# A nanobody against the Calx-beta domain of mouse FRAS1

The surface this nanobody covers on the Calx-beta domain of FRAS1, a mouse extracellular matrix protein, consists of beta strands and adjoining loops, with hydrophobic side chains set among charged ones.

Target sequence: ATVTISNDEDAPTIEFEEAAYQVREPAGPEAIAVLSIKVIRRGDQNRTSKIRCSTRDGSAQSGVDYYPKSRVLKFSPGVDHIFFKVEILSNEDREWHESFSLVLG

Starting nanobody: EVQLVESGGGVVQPGGSLRLSCAASGFTFSYLNLYWYRQAAGIERELIASIDDDGDARYVDSVKGRFTISRDNSENTMYLQMNSLRAEDTGLYYCAALYVGDLPRYTVLDLYWGQGTLVTVSS

The two are predicted to dock like this:
């Protein structure tokens, strides 16, 4: 007789809602823009999943163009998304389009 | 009505400590990003510390290691513990807030401001 053992759980995947986000610099020295990024867990949601979500400098520099953030996102059982919020700063010295990255793991 | 009320300012000698409080009302406190700004005479006010709705704290270099920002969501209050105070820390300290609950993907927000509490560091 053959015994087949099947994985009855899909390992969860965690991903950003979008591949890229485009925002404008806030107007005025005391205005702050908030980019609210949806991080989605798919697959098995019956267990806790944890993943680090971080910003990484590109041409935009942390502390000047945005506030850096690195946080472990905890998906409790039943949770299928978490918002990761990043503050975008007004920088009147900016002459060019600038970018930073969002990294999971 | 949204209100931010600072307290705890005063006169202290160099090397001393003070603890500032900011009581917030009119918002769900756990949805606030919170900030301390200070303004020395004749200078634009500057951000010195912040704590977001996730509890992540940030500091400018001039206060890092001496100041600690914290929040108590059960008391709707933010704090700034200021240690090893220096004369250049003298100024008007403002609490500020952004409401970050239920935001669309991208939002530009104006800060809500308290009226400030004066800290004087002098011998």
């Amino acid at each position: 007789a053959t015994v087949t053992i099947s994985n009855d759980e899909d390992a969860p995947t965690i991903e950003f809602e979008e591949a890229a986000y485009q925002v404008r610099e806030p107007a005025g020295p005391e205005a702050i823009a908030v980019l609210s990024i949806k991080v989605i867990r798919r697959g098995d949601q019956n267990r806790t999943s944890k993943i680090r979500c971080s910003t990484r400098d590109g041409s935009a520099q942390s502390g000047v163009d945005y506030y850096p953030k690195s946080r472990v996102l905890k998906f409790s059982p039943g949770v299928d998304h978490i918002f990761f919020k990043v503050e975008i700063l007004s920088n009147e010295d900016r002459e060019w389009h600038e970018s930073f990255s969002l990294v999971l793991g | 009505e949204v209100q931010l009320v600072e307290s705890g300012g005063g006169v202290v000698q160099p090397g001393g400590s003070l603890r500032l409080s900011c009581a917030a009302s009119g918002f769900t406190f756990s949805y606030l990003n919170l900030y301390w700004y200070r303004q020395a005479a004749g200078i634009e006010r500057e951000l010195i510390a912040s704590i977001d709705d996730d509890g992540d704290a940030r500091y400018v270099d001039s206060v890092k290691g001496r100041f600690t920002i914290s929040r108590d969501n059960s008391e709707n209050t933010m704090y700034l513990q200021m240690n090893s105070l220096r004369a250049e820390d003298t100024g008007l300290y403002y609490c500020a807030a952004l409401y970050v609950g239920d935001l669309p993907r991208y939002t530009v927000l104006d800060l809500y401001w308290g009226q400030g509490t004066l800290v004087t560091v002098s011998s």

All structures and binding effects described here are computed, not measured. Residues are numbered sequentially along each chain rather than by an antibody scheme, and CDR1 to CDR3 are the binder's recognition loops. Each variant is built on and compared with the running best, initially the starting nanobody.

Variant 1. L103F/Y106D changes two CDR3 residues: Leu103 rests on target Val34, while Tyr106 touches target Val23 and Ala33 and hydrogen-bonds to the Arg24 backbone. The variant is predicted to bind worse. No reliable model of its complex emerges, so neither edit can be singled out.

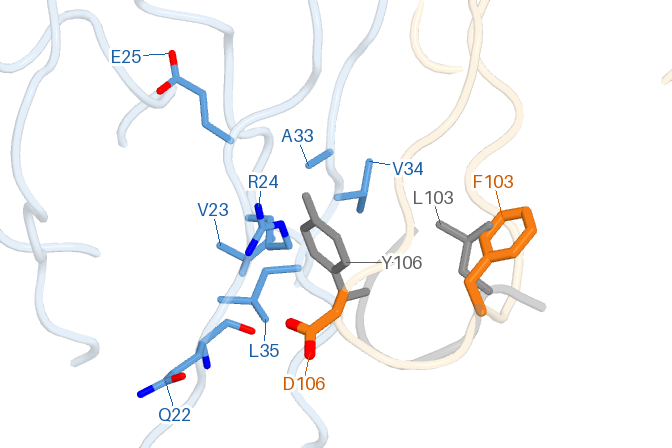
L103F/Y106D near target Val23, Arg24, Ala33 and Val34, with old side chains gray, new ones orange and target residues blue. These views use one predicted model apiece and draw its polar contacts as dashes; a bond that most other predictions lack is treated as absent in the text.

Variant 2. D54W replaces a CDR2 aspartate that forms salt bridges with target Lys69 and Arg71. Predicted binding is about the same, and the edit is set aside. The tryptophan lies against target Lys69, Arg71, Leu73 and Phe84, with a backbone hydrogen bond to Arg71, which also pairs with binder Asp56. These gains may offset the lost salt bridges.

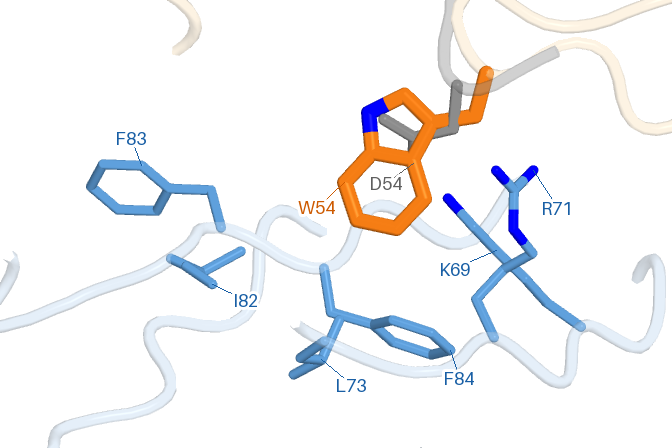
D54W beside target Lys69, Arg71, Leu73 and Phe84.

Variant 3. D52W/L111I alters CDR2 Asp52, paired with target Lys69, and CDR3 Leu111, which touches target Ile32. This is expected to be a far weaker binder, and its placement is uncertain. Crowding by the large indole is one possible cause, though the isoleucine may contribute.

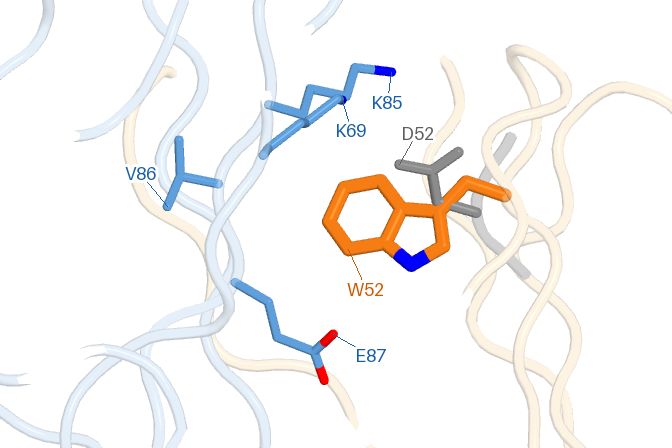
D52W with target Lys69, Lys85 and Glu87.

Variant 4. In Y35F/R58K, binder Tyr35 starts out touching target Ile32 and hydrogen-bonding to Glu87, while binder Arg58 lies on target Tyr67 and bonds to the Pro68 backbone. The pair is predicted to bind far worse. No dependable pose is found, but phenylalanine lacks the hydroxyl and lysine the flat guanidinium group, so either could cost a hydrogen bond.

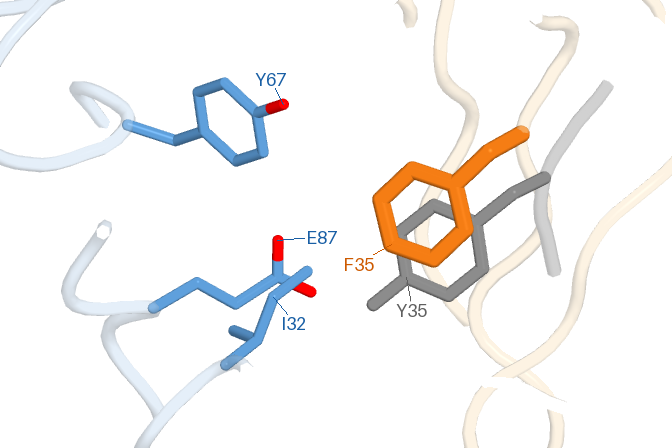
Y35F among target Ile32, Tyr67 and Glu87.

Variant 5. L103I moves the branch point of the CDR3 leucine on target Val34. Binding is expected to be essentially unchanged, and leucine stays. Isoleucine keeps that contact and reaches target Ser36, suggesting that either aliphatic shape fits.

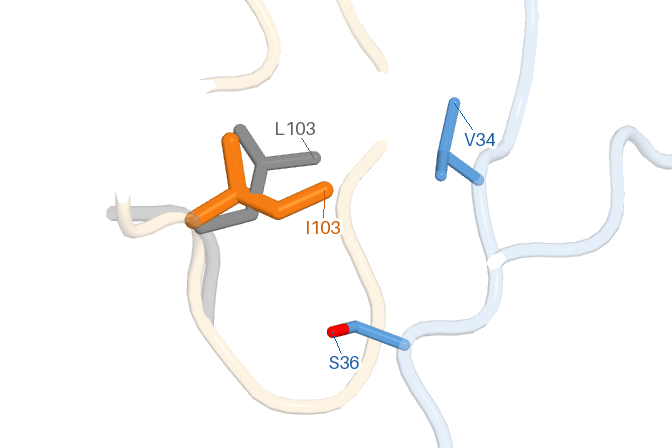
L103I next to target Val34 and Ser36.

Variant 6. R58Y/L103I repeats that edit over target Val34 and replaces the CDR2 arginine at target Tyr67 and Pro68. The variant is predicted to bind about as well as the running best and is not retained. Tyrosine loses the hydrogen bond but covers target Gly63, Tyr67 and Pro68, so ring packing may compensate. Binder Arg105 also leaves target Glu18 and Tyr21 for Phe83, near the like-charged Lys38.

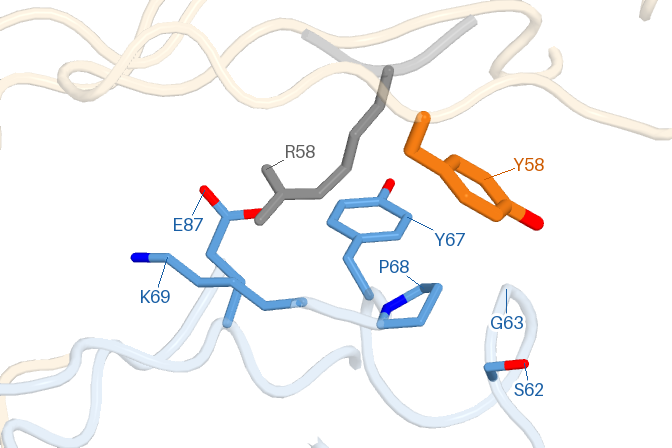
R58Y with target Gly63, Tyr67 and Pro68.

Variant 7. T107R changes a CDR3 threonine whose backbone hydrogen-bonds to that of target Val34. Predicted binding holds level, and the edit is dropped. Arginine keeps the same bond, probably because such strand-like pairing does not directly involve the side chain.

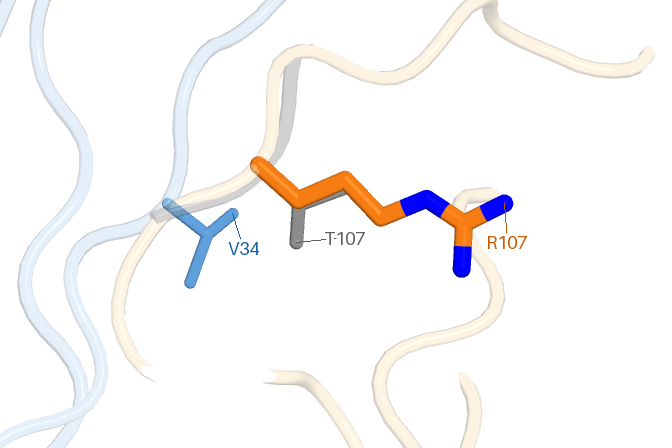
T107R opposite target Val34.

Variant 8. D52T/Y106A removes the binder's charge facing target Lys69 and its ring contacting target Val23, Arg24 and Ala33. The result is expected to be a comparable binder, leaving the running best in place. Thr52 has no steady partner, and Ala106 touches only target Val23. Neither original side chain appears essential.

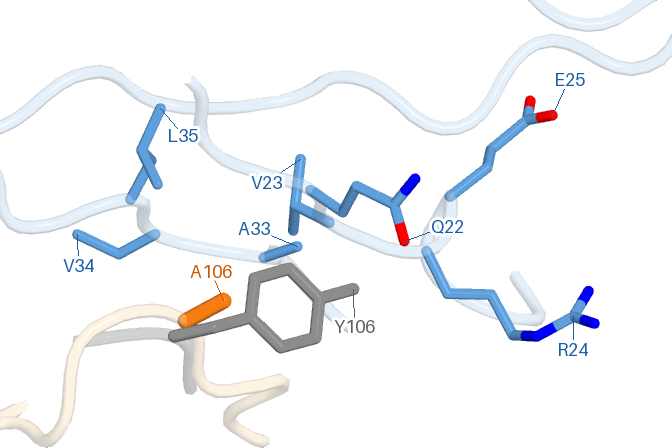
Y106A near target Val23, Arg24 and Ala33.

Variant 9. L98T/L109Y edits two CDR3 leucines at target Ile32, the first contacting it by packing and the second by backbone pairing. A far weaker binder is predicted, with no trustworthy pose. Each edit could bring a hydroxyl to a nonpolar surface, where shedding water is costly, but their effects cannot be separated.

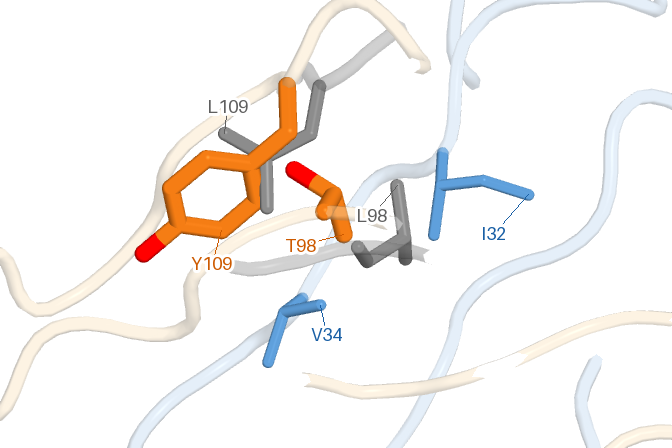
L98T/L109Y around target Ile32 and Val34.

Variant 10. N33R/R105N replaces CDR1 Asn33, hydrogen-bonded to target Glu87, and CDR3 Arg105, which pairs with target Glu18, touches Tyr21 and bonds to the Ser36 backbone. The variant is predicted to bind worse. Arg33 forms a salt bridge with target Glu87 and bonds to the Lys85 backbone but sits near Lys69, while Asn105 loses target Glu18. Repulsion, the lost ion pair or both may outweigh the gains.

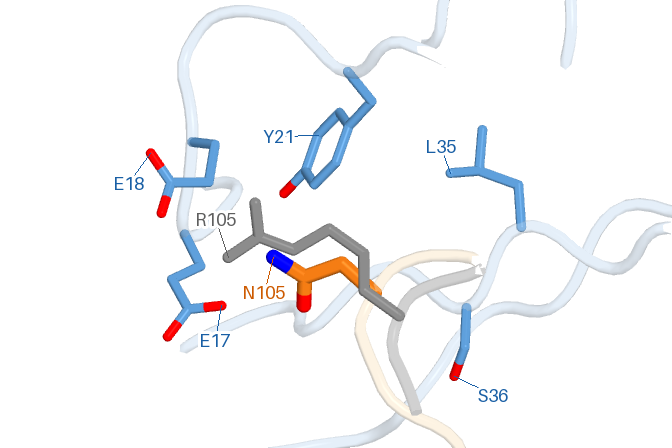
R105N with target Glu18, Tyr21 and Ser36.

Variant 11. L109I changes only the binder leucine whose backbone pairs with target Ile32. It is expected to give a weaker binder. The pairing survives and binder Asp56 gains a salt bridge to target Arg71, so the contacts do not explain the loss.

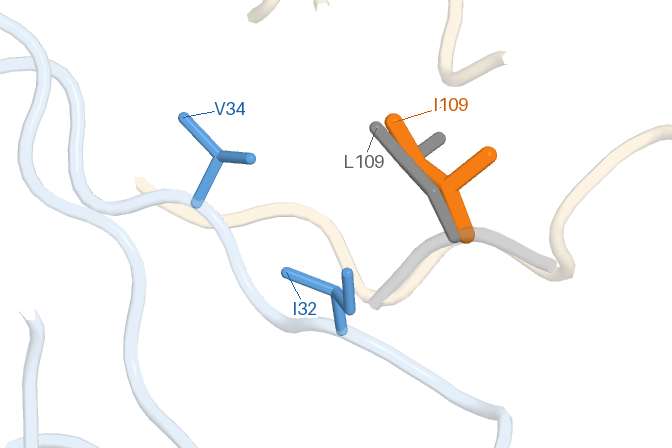
L109I beside target Ile32 and Val34.

Variant 12. Y35R/V100Q exchanges the CDR1 tyrosine at target Ile32 and Glu87 and the CDR3 valine on target Lys85. Binding is predicted to be worse. Arg35 pairs with target Glu87 but leaves Ile32, while Gln100 stays on target Lys85 and adds a backbone hydrogen bond. Binder Asn33, Arg45 and Arg58 each lose a polar contact, suggesting a wider disturbance.

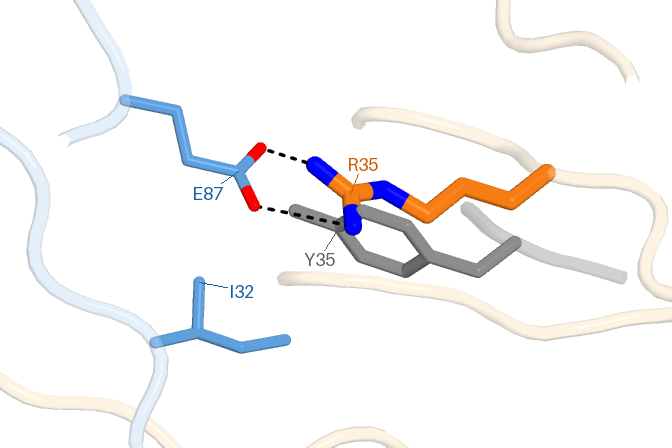
Y35R with target Ile32 and Glu87.

Variant 13. V100Y puts an aromatic ring in place of the binder valine resting on target Lys85. This variant is expected to be a weaker binder. Its complex cannot be modelled with confidence, although a preference for a compact side chain would fit both this result and the glutamine one.

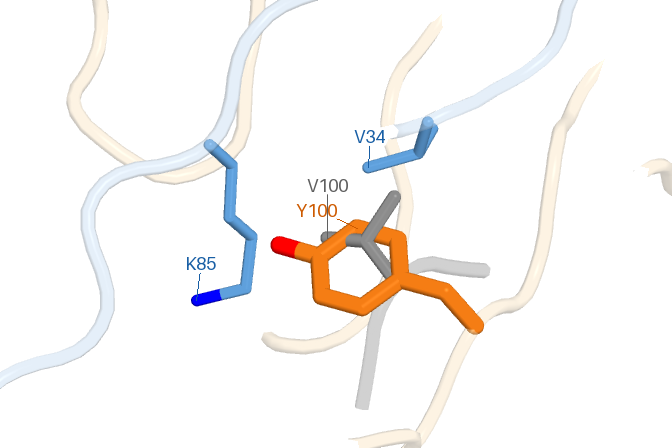
V100Y near target Val34 and Lys85.

Variant 14. L98V shortens a CDR3 leucine that touches target Ile32. It is predicted to bind better and becomes the running best. Valine keeps the contact, binder Tyr106 gains target Val34, and binder Asn33 loses its bond to target Glu87. A smaller, still nonpolar side chain may let the loop settle more favorably.

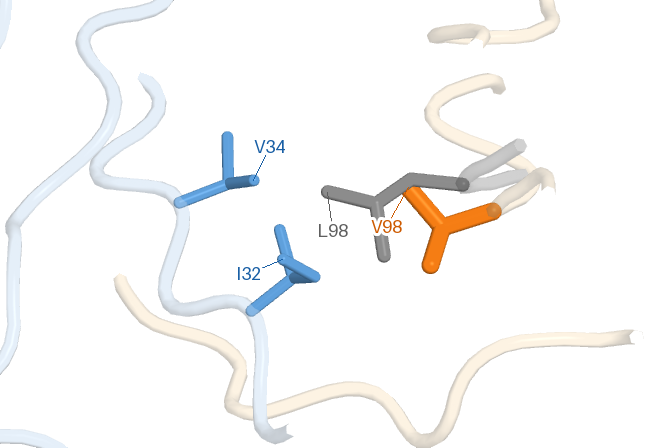
L98V next to target Ile32 and Val34.

Variant 15. D54W/P104T alters binder Asp54, which now touches target Lys69 and Arg71 with a salt bridge to the former, and binder Pro104, which only grazes target Ser36. The pair is expected to make a stronger binder, and both edits are carried forward. Trp54 spreads across target Lys69, Arg71, Leu73, Ile82 and Phe84, and Thr104 meets target Phe83, though binder Arg105 loses its salt bridges to target Glu17 and Glu18. Broader hydrophobic coverage is a plausible reason. Since D54W alone changed little, the gain may depend on Thr104 or the Val98 background.

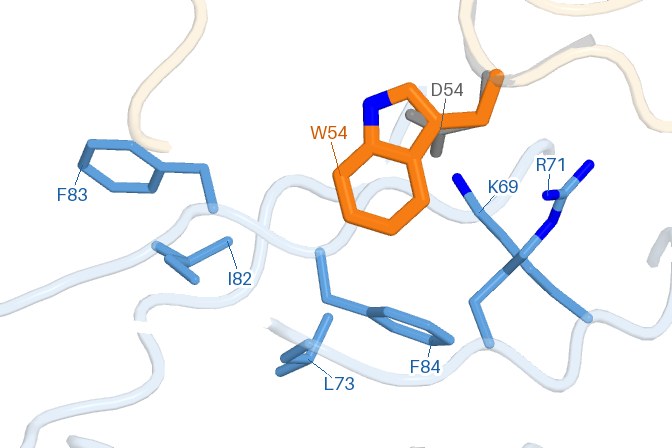
D54W with target Lys69, Arg71, Leu73, Ile82 and Phe84.

Variant 16. T107E/L109F changes the CDR3 residues whose backbones pair with target Val34 and Ile32, respectively. Better binding is predicted, and this becomes the running best. Both backbone bonds persist, Phe109 adds packing against both target residues, and binder Arg105 regains target Glu18. The ring seems the likelier contributor because Glu107 adds no contact, but neither edit is tested alone.

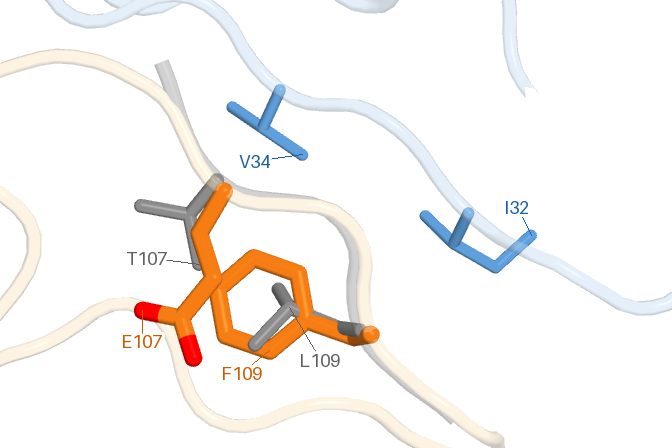
T107E/L109F along target Ile32 and Val34.

Variant 17. D52Y/F109Y replaces the binder aspartate paired with target Lys69 and adds a hydroxyl to the ring over target Ile32 and Val34. The variant is expected to be a far weaker binder and is discarded. Tyr109 keeps the phenylalanine's contacts and Tyr52 engages target Tyr67 and Glu87, but binder Trp54 loses target Leu73, Ile82 and Phe84. Bulk at 52 may displace CDR2, consistent with variant 3, while a cost from the hydroxyl at 109 would fit variant 9.

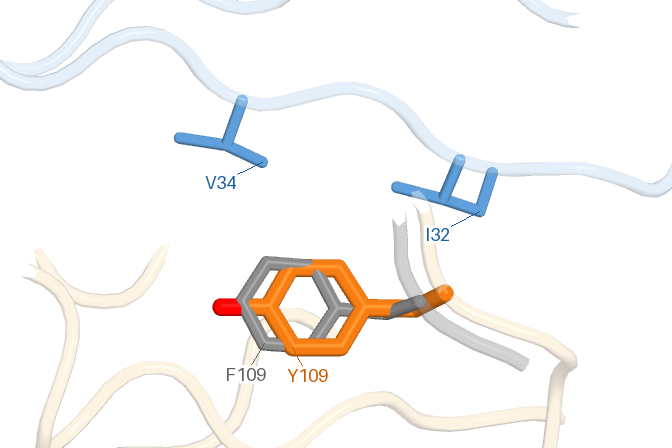
F109Y beside target Ile32 and Val34.

The best design overall is variant 16, which carries D54W/L98V/P104T/T107E/L109F. It is predicted to bind far better than the starting nanobody, with a confidently modelled interface.

Final sequence: EVQLVESGGGVVQPGGSLRLSCAASGFTFSYLNLYWYRQAAGIERELIASIDDWGDARYVDSVKGRFTISRDNSENTMYLQMNSLRAEDTGLYYCAAVYVGDLTRYEVFDLYWGQGTLVTVSS

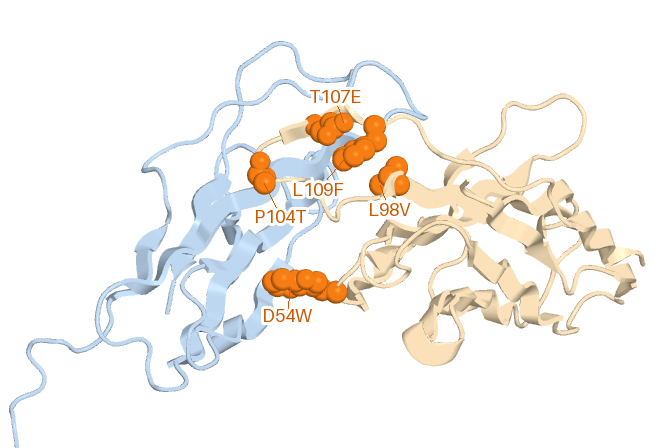
The final complex, with the target pale blue, the binder pale orange and side chains that differ from the start as orange spheres.

The predictions favor a binder whose CDR3 pairs like a strand with the target, the backbones of binder residues 105, 107 and 109 bonding to target Ser36, Val34 and Ile32. Around this pairing they favor well-fitted nonpolar side chains: valine at 98 and 100, leucine or isoleucine at 103, and phenylalanine at 109. Position 107 accepts either charge. Tryptophan at 54 and threonine at 104, favored together, extend coverage to target Leu73 and Ile82 through Phe84.

Polar contacts complete the modelled interface. Binder Tyr35 bonds to target Glu87, binder aspartates 52, 53 and 56 meet target Lys69, Lys85 and Arg71, and binder arginines 45 and 105 meet target Glu30 and Glu18.

The predictions argue directly against tyrosine at binder position 100 and isoleucine at 109. On evidence from paired edits only, they also discourage replacing Tyr35, large aromatics at 52, hydroxyls at 98 or 109, and the combinations L103F/Y106D and N33R/R105N.